The target is a bacterial phosphotransferase system lactose/cellobiose-specific IIB subunit.

Target sequence: MKKILVACGTGMATSTMISEKIKGILEEKGIDCVINQCILSEIASNASNVDLIVTSMRVDEEYNAPVLLGTAFLTGINEEEATEKLLEILS

Starting nanobody, numbered sequentially along the chain: QVQLQESGGGVVGPGGSLRLACAFSGRTSSISFVAWFRQTPGEERDFVAAILLSKGITSYGDFVEGRFTITRDNAKNTVNLQMNFLKPEDTADYYCAAELKGDYPNFYKYWGQGTQVTVSS

Predicted starting complex, target first:
């Protein structure tokens, strides 16, 4: 069971779209996951025991889990690279 | 097994409006996301807007600045892009694209042929 935190700056609709994309990818690859969402300012308080943090914008802070910029999952631009990184981190 | 056709492009003056439509045919029940992109010659495609059909959730590119609205018309099997307050820099070919459930990692596998929007200055 992989735990993923998706964090967005202001638009929870954007984080939901990113989360649906990630869920679809992981389901197709047979990876069980739980996805939670928060705003960027709440990452530290929500990042305990997560396997991956995905953000809608670049963050400079470090956390107890890898951080992946998730804009490609919304836009489809550079999606193959983003998908490869996602799967590499969660494998 | 999905085909997309854009319509509604044309020529308009600055500040004007156009409404683009993306009509689907084929296995439309499998579509998860529909998006609009635009492209000018010699440039990479820009993301304009997307809609998650199951939940009706939308997102927009930063340059849209609240001027465009993406909506779904379930009865007509279309996704529309209402474009208001058009600027000359919005001049481009506009493409709709669809992603089917289970087509990962090939996001937006199905594309229309495009419809030209020209904002004359």
């Amino acid at each position: 069971m992989k735990k993923i935190l998706v964090a967005c700056g202001t638009g929870m609709a954007t984080s939901t779209m990113i989360s649906e994309k990630i869920k679809g990818i992981l389901e197709e690859k047979g990876i069980d996951c739980v996805i939670n969402q928060c705003i960027l300012s709440e990452i530290a308080s929500n990042a305990s025991n997560v396997d991956l943090i995905v953000t809608s914008m670049r963050v400079d802070e470090e956390y107890n889990a890898p951080v992946l910029l998730g804009t490609a999952f919304l836009t489809g631009i550079n999606e193959e690279e983003a998908t490869e990184k996602l799967l590499e981190i969660l494998s | 097994q999905v085909q997309l056709q854009e319509s509604g492009g044309g020529v308009v003056g600055p500040g004007g409006s156009l409404r683009l439509a993306c009509a689907f045919s084929g296995r439309t029940s499998s579509i998860s996301f529909v998006a609009w992109f635009r492209q000018t010659p010699g440039e990479e495609r820009d993301f304009v807007a997307a809609i998650l059909l199951s939940k009706g959730i939308t997102s927009y590119g930063d340059f849209v600045e609240g001027r465009f609205t993406i909506t779904r018309d379930n009865a007509k099997n279309t996704v529309n892009l209402q474009m208001n307050f058009l600027k000359p820099e919005d001049t481009a070919d506009y493409y709709c694209a669809a992603e089917l459930k289970g087509d990962y990692p090939n996001f937006y596998k199905y594309w229309g042929q495009g419809t030209q929007v020209t904002v004359s200055s």

All structures and outcomes described here are computed predictions, not measurements.

The first variant makes two swaps in the binder, A50M in CDR2 and Y104E in CDR3. A50 only grazes target M17, while Y104 lies against target G24, I25 and E28 and forms a backbone hydrogen bond with E28. Predicted binding is far down against the running best, here the starting design. No reliable pose emerges. A glutamate in place of the ring may be repelled by E28, though the bulkier M50 could also contribute.

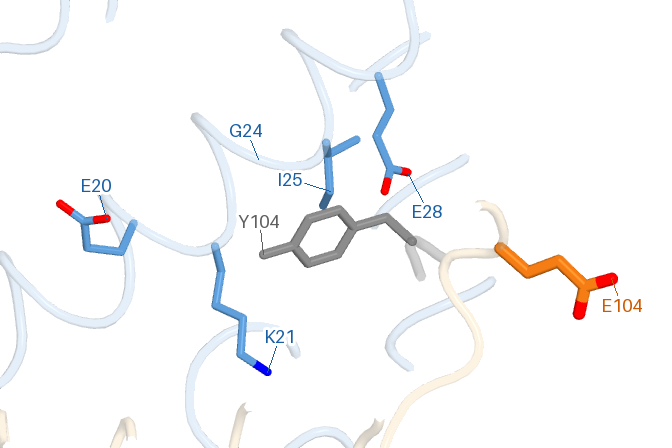
Y104E near target G24, I25 and E28, with the old side chain gray, the new one orange and target residues blue. These views use one predicted model apiece and draw its polar contacts as dashes; the text counts only contacts that most of the models share.

E99D and Y108D both alter CDR3, where E99 forms a salt bridge with target K21, and Y108 hydrogen-bonds to the backbone of target L74 and rests on T75 and G76. Judged against the running best, this variant's predicted hold is much looser. Its placement is uncertain. The shorter aspartates plausibly fall short of both partners.

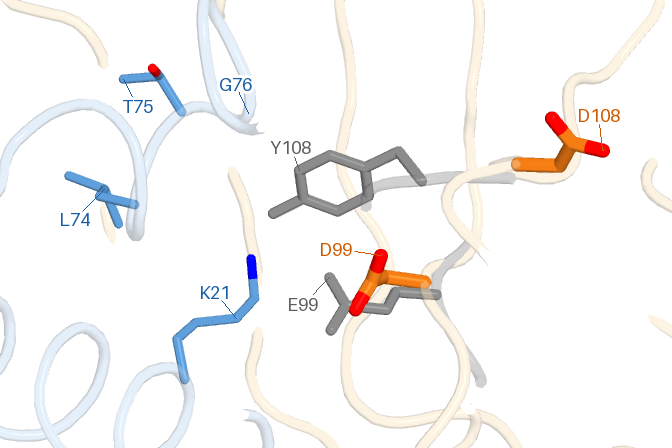
E99D and Y108D laid onto the earlier pose, with target K21, L74, T75 and G76.

L52T changes a CDR2 leucine that leans on target E20. Assuming the binder acquires it, the complex is expected to be far less stable. This single swap leaves no dependable pose, suggesting that the site needs more nonpolar bulk than threonine offers.

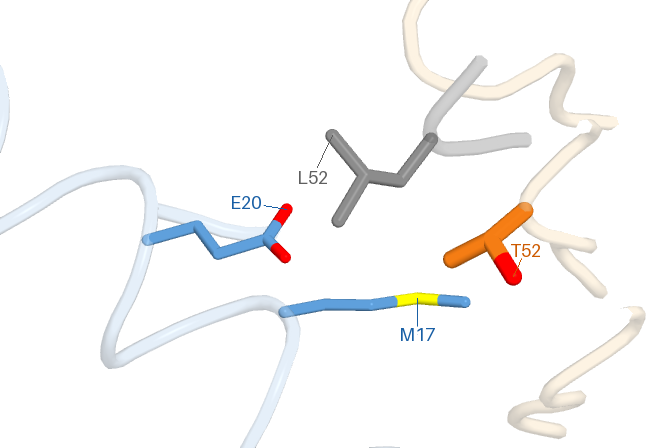
L52T beside target M17 and E20.

L52E replaces the same leucine, paired with G102N at a CDR3 glycine that brushes target E28. Predicted binding is sharply down against the running best. The binder finds no settled position. As with threonine, a hydrophobic side chain is lost, and the new charge may also repel target E20. The role of G102N is unresolved.

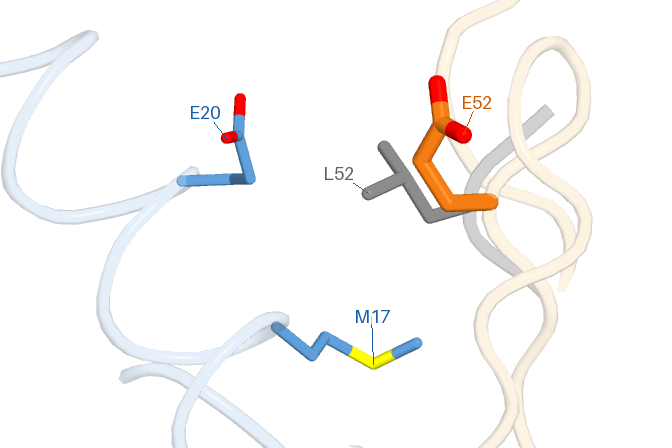
L52E beside target M17 and E20.

S59I and D103P come next. In CDR2, S59 hydrogen-bonds to target T14 and touches L74, while D103 in CDR3 just reaches target E28. The variant's modelled hold is much looser than that of the running best, and its pose is unreliable. Isoleucine cannot make the serine's hydrogen bond and proline constrains the loop, so either could be responsible.

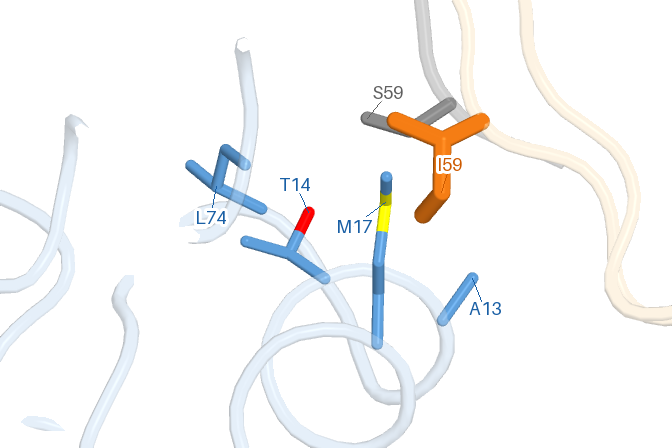
S59I among target A13, T14, M17 and L74.

Y104I and Y108N replace the CDR3 tyrosines that cover the target around I25 and T75, respectively. With both swaps, the complex is predicted to be much less stable. No clear binding mode remains. Lost aromatic surface is a likely cause, consistent with the earlier swaps at these sites, although neither tyrosine is tested alone.

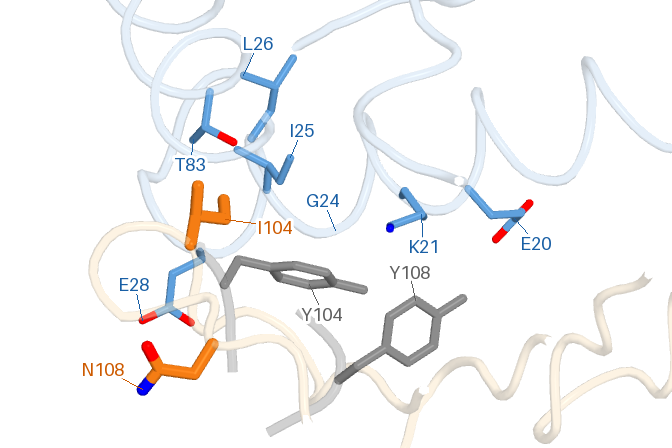
Y104I and Y108N, with target residues including K21, G24, I25 and E28.

S59T and E99R alter the binder's hydrogen-bond partner for target T14 and its salt-bridge partner for target K21. Computed binding falls far below the running best, with no trustworthy pose. Arginine would bring a positive charge up to K21, which seems the likelier problem, but threonine's added methyl may also fit poorly.

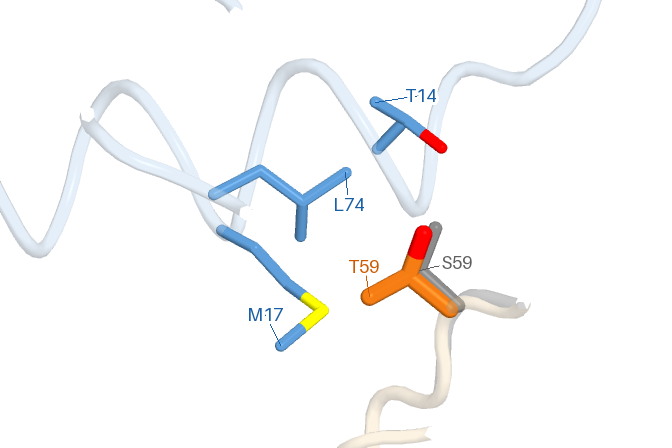
S59T laid onto the earlier pose, with target T14, M17 and L74.

I57L changes a CDR2 residue seated on target A13, T16 and M17, and D103K reverses the binder charge at the edge of target E28. The predicted hold is firmer, and this variant becomes the running best. L57 keeps the same partners and K103 still only skims E28. Elsewhere, binder S59 gains contact with target M17, and binder F107 loses a backbone hydrogen bond to target E79. Lysine may suit the acidic neighbor, or leucine may fit better; the two cannot be separated.

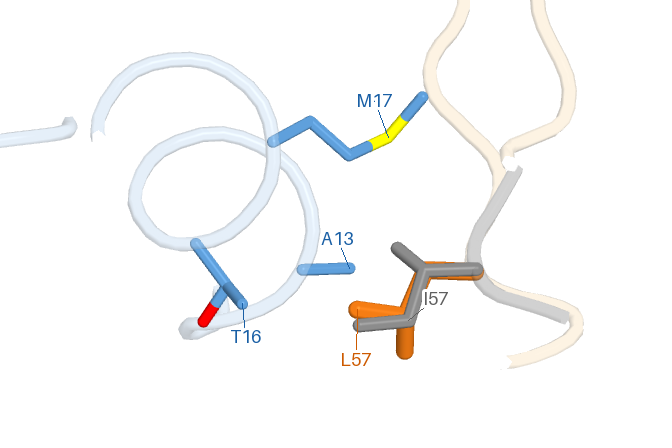
I57L against target A13, T16 and M17.

E99Y replaces the glutamate paired with target K21, and P105G replaces a CDR3 proline that now has no lasting target contact. Together they are expected to make the complex far less stable. The binder adopts a different pose, with Y99 touching target M17 and hydrogen-bonding to the L74 backbone, and G105 lightly meeting target E20, K21 and G24. These contacts apparently cannot make up for the original arrangement.

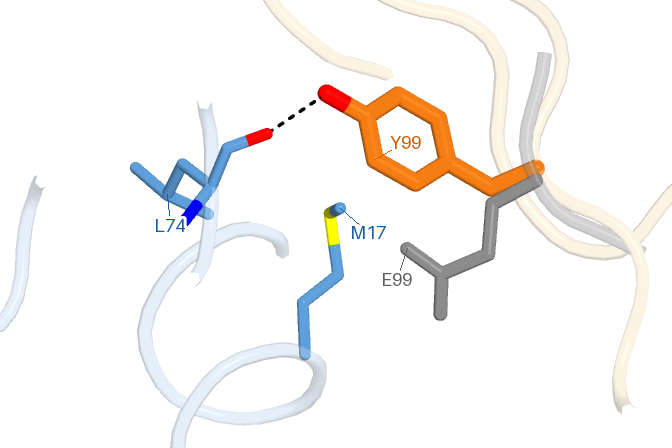
E99Y with target M17 and L74, the old binder laid onto the new pose.

E99Y alone again removes the salt-bridge partner of target K21. Predicted binding is far down against the running best, and no convincing pose is found. This swap therefore suffices for a large loss. Together with the aspartate and arginine variants, it suggests that both the charge and the reach of glutamate matter.

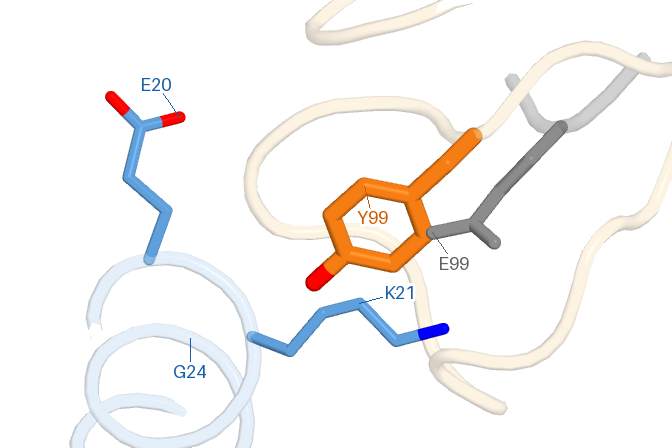
E99Y near target E20, K21 and G24.

P105G alone removes the proline, which makes no consistent contact. The modelled hold is neither firmer nor looser, and the running best is unchanged. G105 merely brushes target E28, so this position seems to contribute little directly.

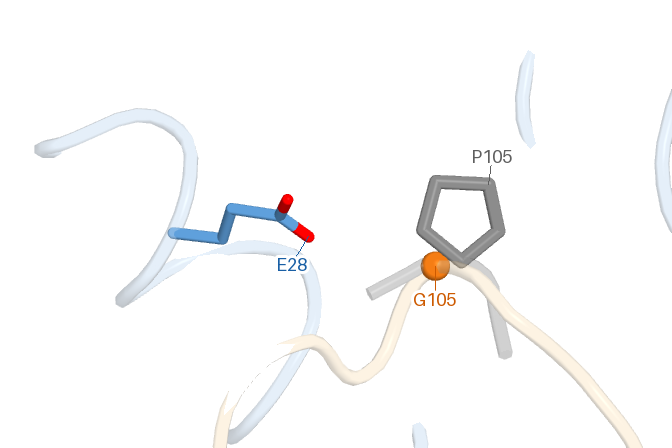
P105G near target E28.

S32F changes a CDR1 serine with no regular target contact. Assuming the binder acquires it, the complex is predicted to be more stable, and it becomes the running best. F32 lies against target E20 and K21, probably covering the nonpolar stems of their side chains, which serine is too small to reach. Binder F33 and F107 also gain contact with target L74 and E80, respectively. Binder S59 slips off target M17, and binder E99 sits less snugly on target K21 and nearer the like-charged E79.

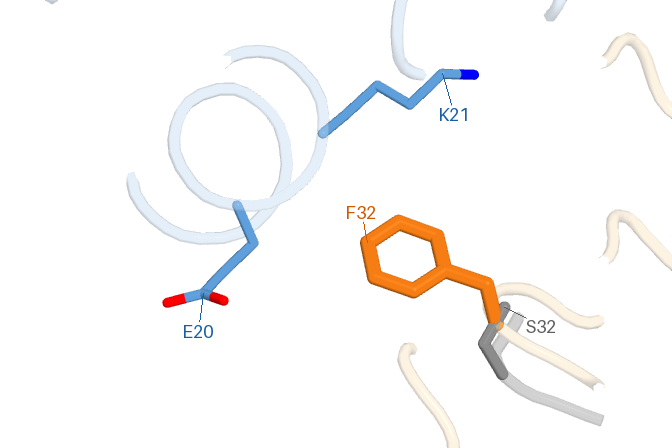
S32F beside target E20 and K21.

T58V changes a CDR2 threonine that grazes target A13, T14 and M17, and P105F changes the proline, now just touching target T83. Predicted binding is flat against the running best, and neither swap is kept. V58 remains marginal, F105 finds no steady partner, and binder Y104 loses its packing against target E28. Extra hydrophobicity seems to offer little where it does not engage the target.

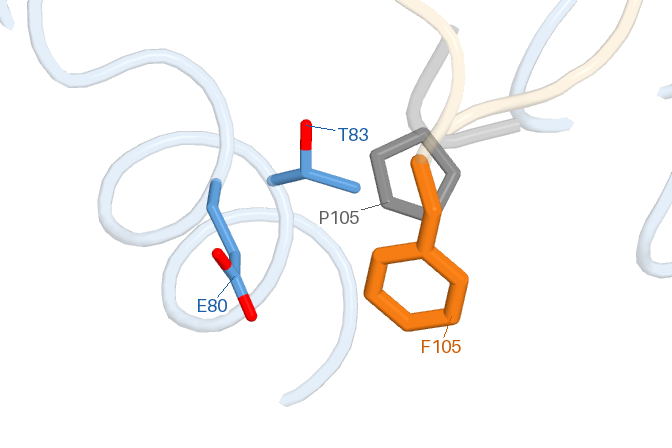
P105F near target E80 and T83.

L53W replaces a CDR2 leucine with no sustained target contact, while P105G removes the proline bordering target T83. The variant's computed hold is firmer, making it the running best. Neither new residue steadily touches the target. Binder L57 gains contact with target A13, and binder F107 trades target E80 for K21 and F73. Binder L52 leaves target E20, and binder E99 no longer crowds target E79. The effect is probably indirect. The earlier neutral result for P105G points toward W53, but that swap is never isolated.

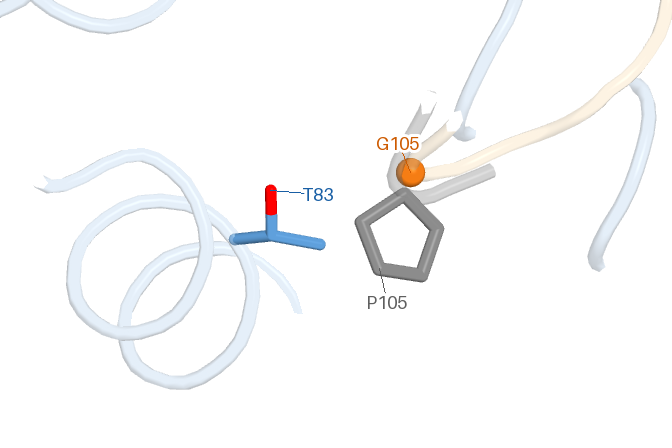
P105G near target T83.

E99Y and F107T replace the salt-bridging glutamate and a CDR3 ring nestled among target K21, F73, G76 and E79. The complex is expected to be less stable, and the running best stands. Y99 contacts and hydrogen-bonds to target K21 and E79, while T107 only skims G76 and E79. Neutral hydrogen bonds may be a poor substitute for the charge pair, and the lost ring may add to the cost.

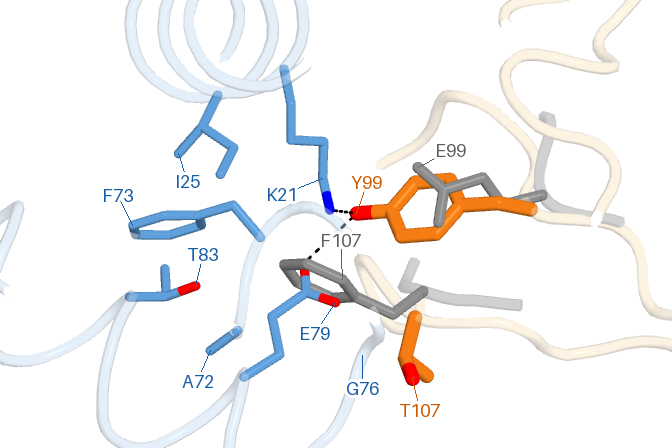
F107T and E99Y, with target residues including K21, F73, G76 and E79.

E99Y is combined with K103D, which changes a lysine that now forms a backbone hydrogen bond with target E28. Predicted binding is far down against the running best. Y99 again engages target K21 and E79, D103 scarcely meets E28, and binder L52 regains target E20. The missing salt bridge is a likely cause, perhaps compounded by placing an acid near E28.

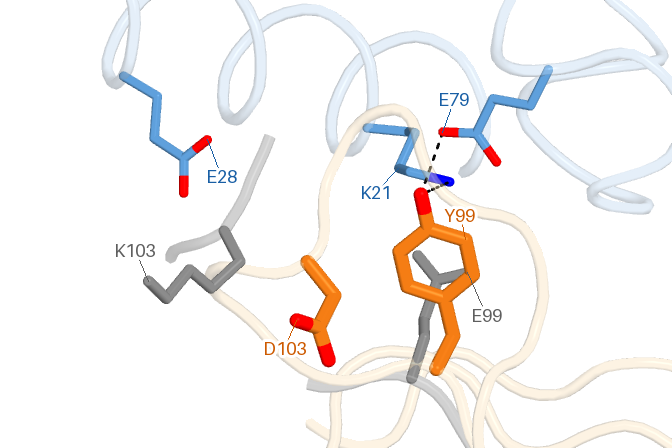
E99Y and K103D, with target K21, E28 and E79.

The best design overall carries S32F, L53W, I57L, D103K and P105G. It has a confidently modelled interface and is predicted to bind far better than the start.

Final sequence: QVQLQESGGGVVGPGGSLRLACAFSGRTSSIFFVAWFRQTPGEERDFVAAILWSKGLTSYGDFVEGRFTITRDNAKNTVNLQMNFLKPEDTADYYCAAELKGKYGNFYKYWGQGTQVTVSS

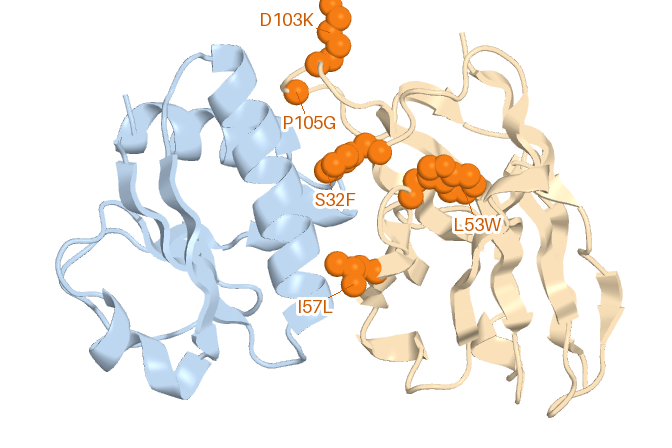
The final complex, with the target pale blue, the binder pale orange and side chains that differ from the start as orange spheres.

The predictions favor a binder that covers the target's helical surface with nonpolar side chains and meets its charges with opposite ones. Target K21 is central, pairing with binder E99 and flanked by binder F32, F33 and F107. Around target A13, T16 and M17, leucines at binder 52 and 57 fit well, while binder K55 pairs with target E20 and the small S59 hydrogen-bonds to target T14. Binder F47 and Y108 cover target L74 and T75, and binder Y104 covers target I25 and K29. The clearest single-swap lessons are to place an aromatic ring at binder 32, retain glutamate at 99 and keep leucine's bulk at 52. Evidence from paired swaps also argues against shrinking the CDR3 aromatics, enlarging S59, or placing acids near target E20 and E28. Binder position 105 appears tolerant.